Designing a minibinder against a Leptospira BolA family protein

The target is a BolA family transcriptional regulator from an unclassified Leptospira, and the sequence used here may be a single domain of it.

Target sequence: MRTTRIKNLLTDNFSPSKMEIIDFTNEHRGHSGQDGSDETHIRLHIGGEVFEDLTLLESHRRIQDCLKAEFASGLHALEIHILK

Starting design, a minibinder of 78 residues: QGRITMTLIIRSKKGFSKEDIEELVSDFKEMVLARIRVERQKGKKFKGVPPVEYKVTEEDDDEDSETILILRAVLEEQ

The site on the target spans a helical stretch from L56 to A72, a short loop, and a strand from A77 to H81. The binder's first strand pairs with that strand through backbone hydrogen bonds, while its first helix lies against the helical stretch. All structures and binding effects described here are computed, and none has been measured. Each variant is made from the best design so far and compared with it, and every change is to the binder.

1. M31T makes binding more likely, by the model. In the binder's first helix, M31 rests against the target's Q64, K68 and F71. Threonine still touches K68 and F71, and it hydrogen bonds to Q64. Nearby, the binder's F28 gains contacts with the target's Q64 and F71, and its D27 now leans on R61, so the shorter side chain may let the helix settle more snugly. M31T is carried forward.

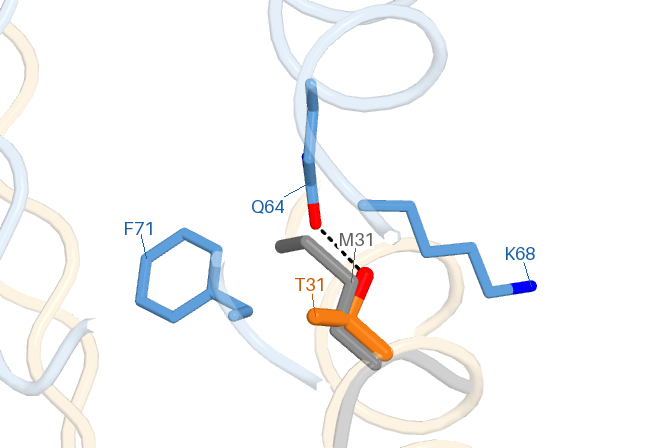
M31T with the target's Q64, K68 and F71; in the close-ups, the old side chain is gray, the new one orange and the target's residues blue. Throughout, dashed lines are the polar contacts of just the one model drawn; some don't hold up in repeat predictions, and the text doesn't count them.

2. D62G leaves the modelled likelihood of binding about the same. Position 62 lies in a binder loop, where neither aspartate nor glycine keeps a lasting contact with the target, which probably explains the indifference. The change is not kept.

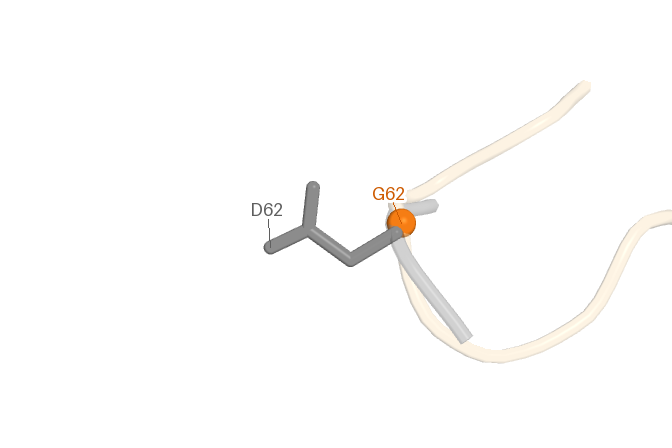
D62G, with no target residue near enough to be drawn.

3. With F16D + E30T, the binder is less likely to bind, by the model. F16, in a binder loop, covers the target's L56, which aspartate only grazes. In the helix, T30 hydrogen bonds to the target's K68, which E30 hardly reached. Putting a charge where an aromatic ring met a leucine is the more plausible cost, although the changes are not tested apart. Both are dropped.

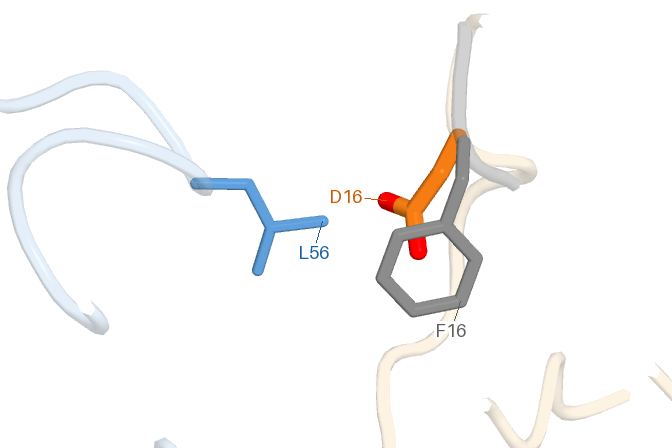
F16D beside the target's L56.

4. L8K + L24Y is far less likely to bind, according to the model. The binder's strand residue L8 sits against the target's Q64, L78 and I80. Lysine hydrogen bonds to Q64, but brings a charge up to the two hydrophobic residues. In the helix, Y24 keeps the old leucine's contact with the target's L57, bonds to its backbone and reaches H60. Meanwhile the binder's F16 and F28 lose their contacts. A buried charge, a crowding ring or both could be responsible, and neither change is kept.

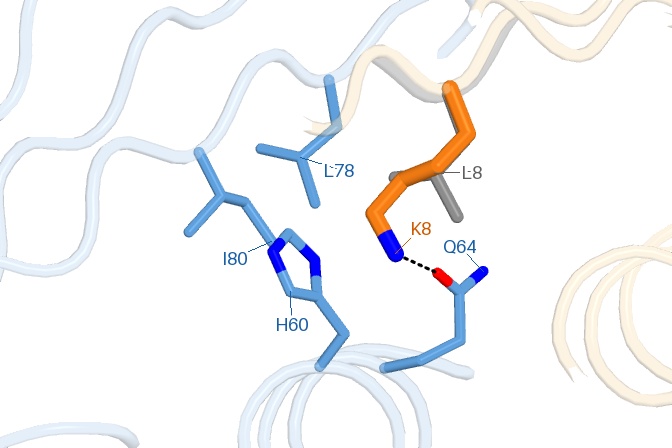
L8K among the target's H60, Q64, L78 and I80.

5. The model finds R35W less likely to bind. From the binder's helix, R35 hydrogen bonds to the backbone of the target's F71 and touches A72. Tryptophan touches A72 too and bonds to its backbone instead, while the binder's F28 and T31 lose their hydrogen bonds to the target's Q64. A rigid, uncharged ring may suit the end of the target's helix less well than a flexible, positive side chain. R35 stays.

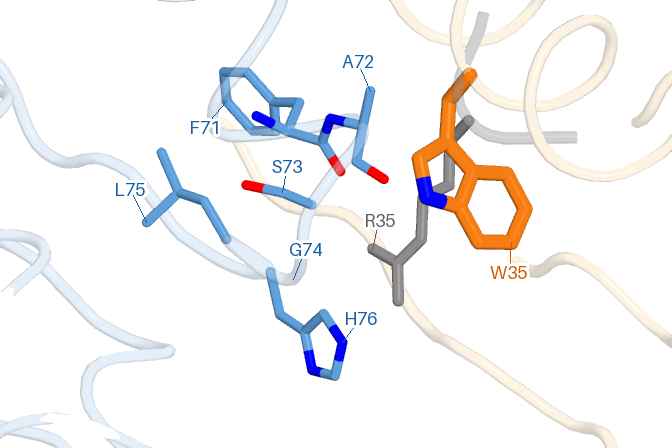
R35W next to the target's residues F71 through H76.

6. R11V + K14E raises the likelihood of binding in the model. On the binder's strand, R11 forms a salt bridge with the target's E79 and a hydrogen bond with H81. Valine gives up both but still lies against H81, and its backbone now bonds to the target's I80. Valine favors strand geometry, so it may help extend the pairing. In the following loop, K14 has no stable contact, while E14 brushes the target's L56 and K84 and may be a better electrostatic neighbor for that lysine. The credit cannot be divided, and both changes are carried forward.

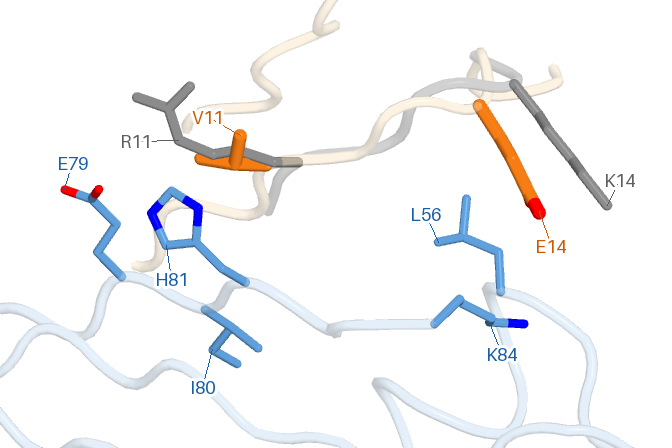
R11V and K14E with the target's L56, E79, I80, H81 and K84.

7. I9T is about as likely to bind as the best design so far, by the model. Either residue at this binder strand position makes backbone hydrogen bonds with the target's L78 and I80 and touches E79. Both are branched near the backbone, which suits a strand, and that shape may matter more here than polarity. I9 is retained.

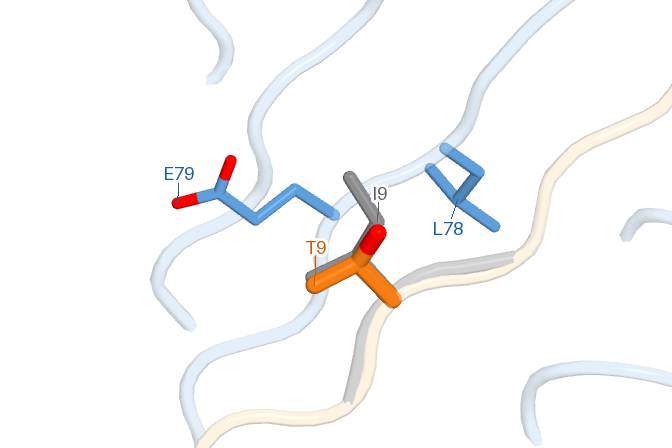
I9T against the target's L78 and E79.

8. E14V makes no real difference to how likely the model finds binding. In the binder's loop, valine skims the target's L56 as glutamate does, but misses K84. A negative charge here therefore seems unnecessary, although removing the original lysine could still have helped in variant 6. E14 stays.

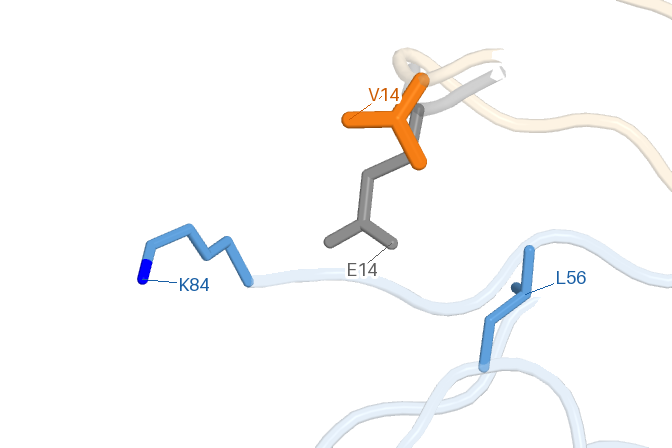
E14V near the target's L56 and K84.

9. After E23A, the predicted likelihood of binding is essentially unchanged. The binder's helix residue E23 touches the target's L57 and forms a salt bridge with R61, and alanine keeps only the L57 contact. The bridge appears dispensable, perhaps because the binder's D27 also pairs with R61. The change is set aside.

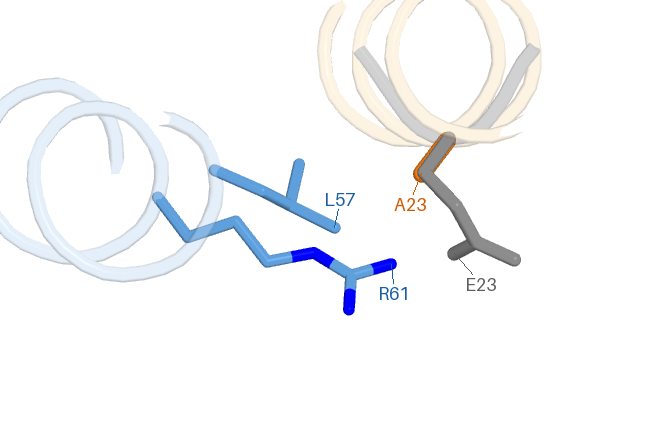
E23A with the target's L57 and R61.

10. I9T + K55E is neither more nor less likely to bind, by the model. T9 again preserves the pairing with the target's L78 and I80, and position 55, on the binder's second strand, stays clear of the target with either charge. Elsewhere the binder's R35 gains hydrogen bonds to the target's L75 and H76, while its L8, D27 and A34 lose some packing, with no net effect. Neither change is kept.

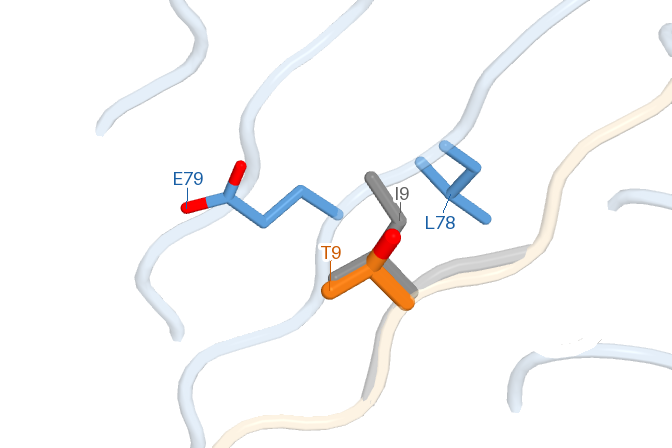
I9T alongside the target's L78 and E79.

11. For E23Y + F28L, the model makes binding far less likely. Both positions are in the binder's helix. Y23 lies on the target's L57 and R61, with a hydrogen bond to R61 replacing the salt bridge. F28 meets the target's F71, whereas leucine holds no contact. Since variant 9 loses the bridge harmlessly, the missing contact between aromatic rings is the stronger suspect, though the tyrosine's bulk may contribute. Both changes are discarded.

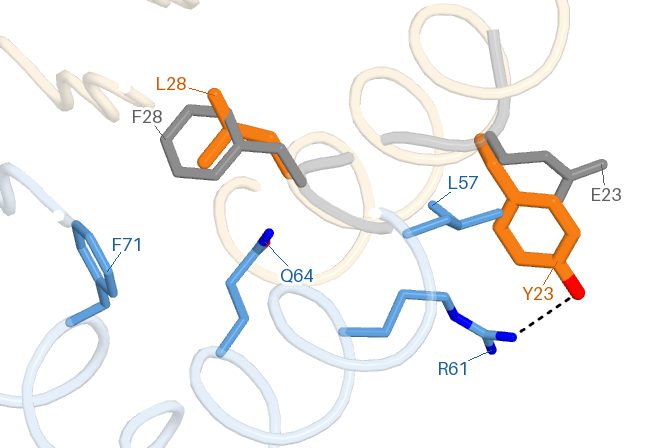
E23Y and F28L with the target's L57, R61, Q64 and F71.

12. E23M + R35K comes out about level in modelled likelihood of binding. The binder's M23 keeps the contact with the target's L57 without the bridge to R61. K35 bonds to the backbone of the target's A72 instead of F71 and no longer touches G74. Tryptophan makes the same switch of hydrogen bond in variant 5, so its cost there probably comes from its shape or lack of charge. The best design so far stands.

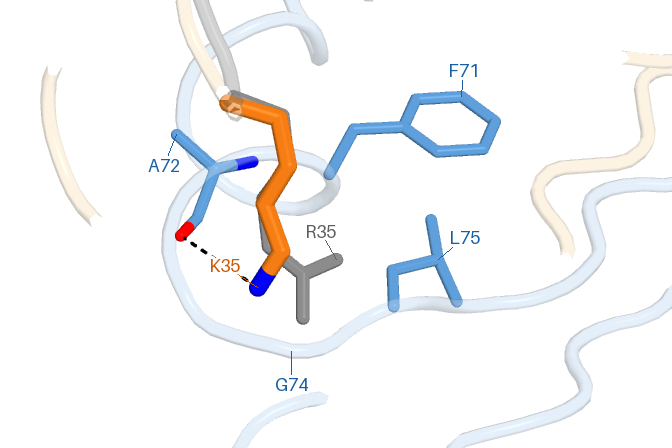
R35K by the target's F71, A72, G74 and L75.

13. T31F lowers the likelihood of binding, by the model. In the best design so far, T31 touches the target's K68 and F71, and phenylalanine reaches Q64 as well, as methionine did. However, the binder's D27 and A34, on either side along the helix, lose their packing against the target's R61 and K68. Together with variant 1, this suggests that a large residue here props the helix away. T31 stays.

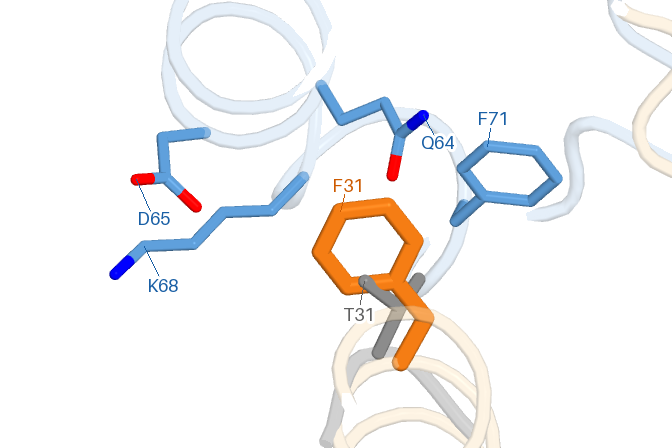
T31F amid the target's Q64, D65, K68 and F71.

14. A binder with I10V + V11N is less likely to bind, in the model's view. On the binder's strand, V10 touches the target's H60 as isoleucine does. N11 keeps the backbone pairing with the target's I80 and adds hydrogen bonds to I80 and H81. These contacts do not explain the decline. Asparagine's weaker preference for strands, or the smaller side chain at 10, might do so. Neither change is kept.

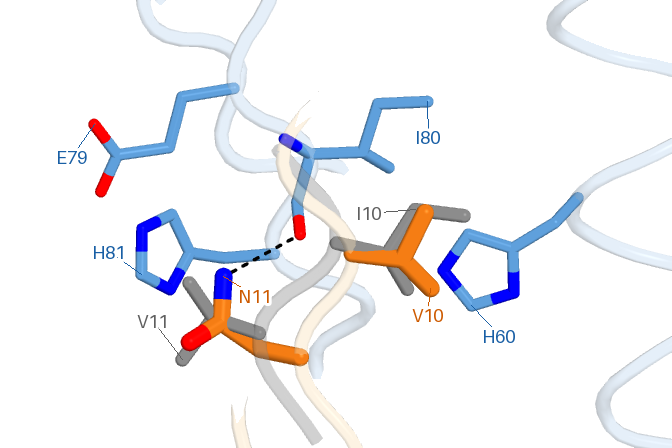
I10V and V11N with the target's H60, E79, I80 and H81.

15. E23A + R35K barely alters the predicted likelihood of binding. The binder's A23 again touches the target's L57 without bridging to R61, and K35 again bonds to the backbone of A72. Because E23A is neutral alone, lysine looks like a fair substitute for arginine at 35. With nothing gained, the pair is set aside.

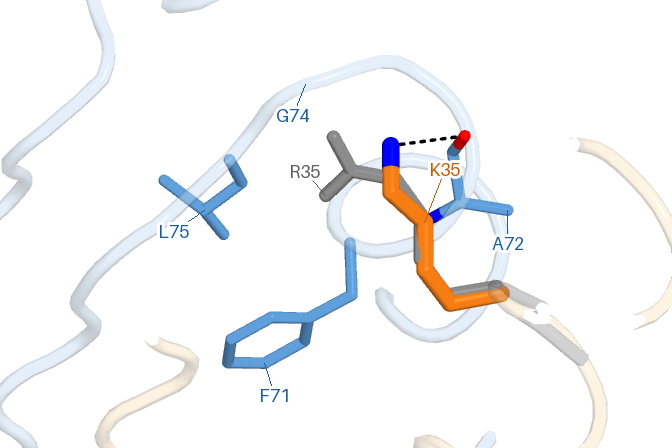
R35K facing the target's F71, A72, G74 and L75.

16. By the model, V38A is about equally likely to bind. Far along the binder's helix, V38 only brushes the target's A72, while alanine rests against it. This position seems too peripheral for the small difference to count, and V38 remains.

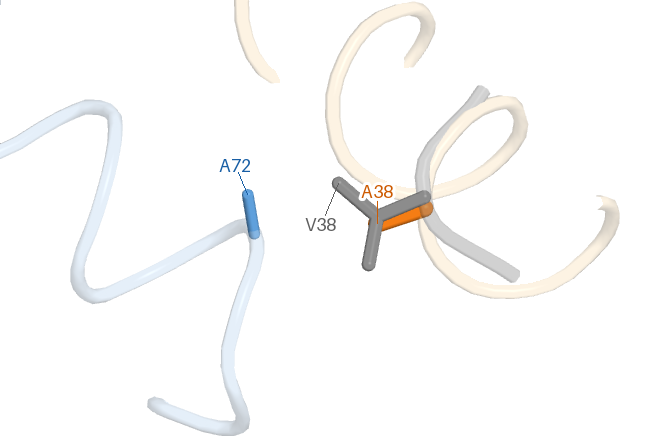
V38A beside the target's A72.

17. V11K + E23Q leaves the binder less likely to bind, by the model. The binder's K11 restores a salt bridge to the target's E79 and still touches H81, but loses the backbone bond to I80, echoing the original arginine. Q23 lies against the target's L57 and R61 without a salt bridge. As alanine and methionine are tolerated at 23, the lysine is the likelier cause, suggesting that strand pairing outweighs a bridge to E79. Both changes are dropped.

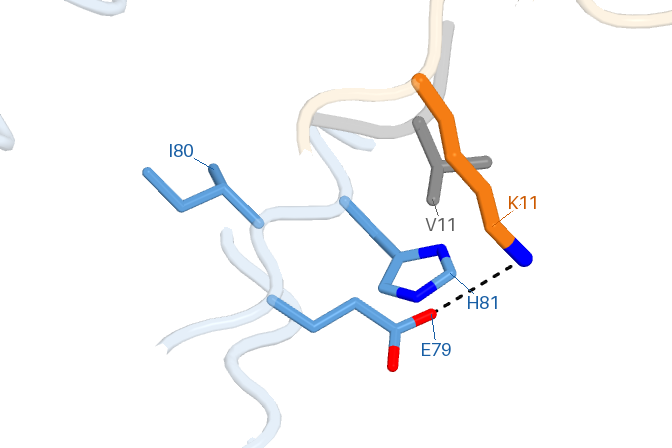
V11K with the target's E79, I80 and H81.

18. With L8F + G15K, the model sees binding as about as likely as before. On the binder's strand, F8 keeps leucine's contacts with the target's Q64, L78 and I80 and extends to F71. In the loop, K15 only skims the target's L56, as glycine does. Position 8 apparently has room for a larger hydrophobic group, so if lysine there contributes to the loss in variant 4, its charge is the likelier reason. Neither change is kept.

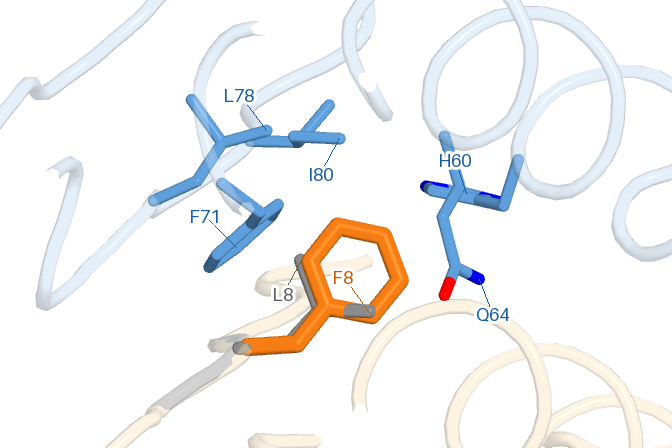
L8F among the target's H60, Q64, F71, L78 and I80.

The best design overall is variant 6, which carries M31T + R11V + K14E. By the model, it is far more likely to bind than the starting design, and its interface is predicted with confidence.

Final sequence: QGRITMTLIIVSKEGFSKEDIEELVSDFKETVLARIRVERQKGKKFKGVPPVEYKVTEEDDDEDSETILILRAVLEEQ

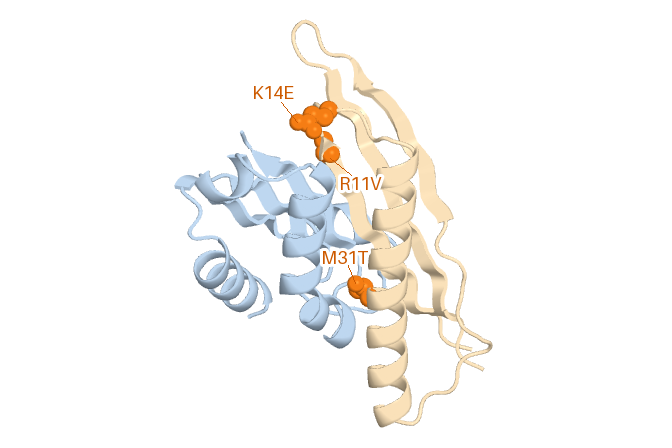
The final complex, with the target pale blue, the binder pale orange and the side chains that differ from the start as orange spheres.

The predictions favor a binder that pairs with the target's exposed strand, using the backbones of binder positions 7, 9 and 11 to bond with the target's H76, L78 and I80. Branched, strand-forming residues suit this edge: isoleucine or threonine at 9, and valine at 11. They also favor hydrophobic cover, with binder leucine or phenylalanine at 8 over the target's L78 and I80, I10 on H60, F16 on L56, L24 on L57 and F28 on F71. Most of these preferences are inferred from paired changes, so their individual weights are uncertain.

Along the binder's helix, the model prefers the compact threonine at 31, facing the target's K68 and F71, and arginine or lysine at 35, reaching the backbone around F71 and A72. The binder's D27 pairs with the target's R61 but is never varied. Binder positions 14, 23, 38, 55 and 62 show some freedom. The predictions argue against large residues at 31 and tryptophan at 35 and, less directly, against charges at 8 or 16, tyrosine at 24, losing the ring at 28, and trading the valine at 11 for a salt bridge or extra side-chain hydrogen bonds.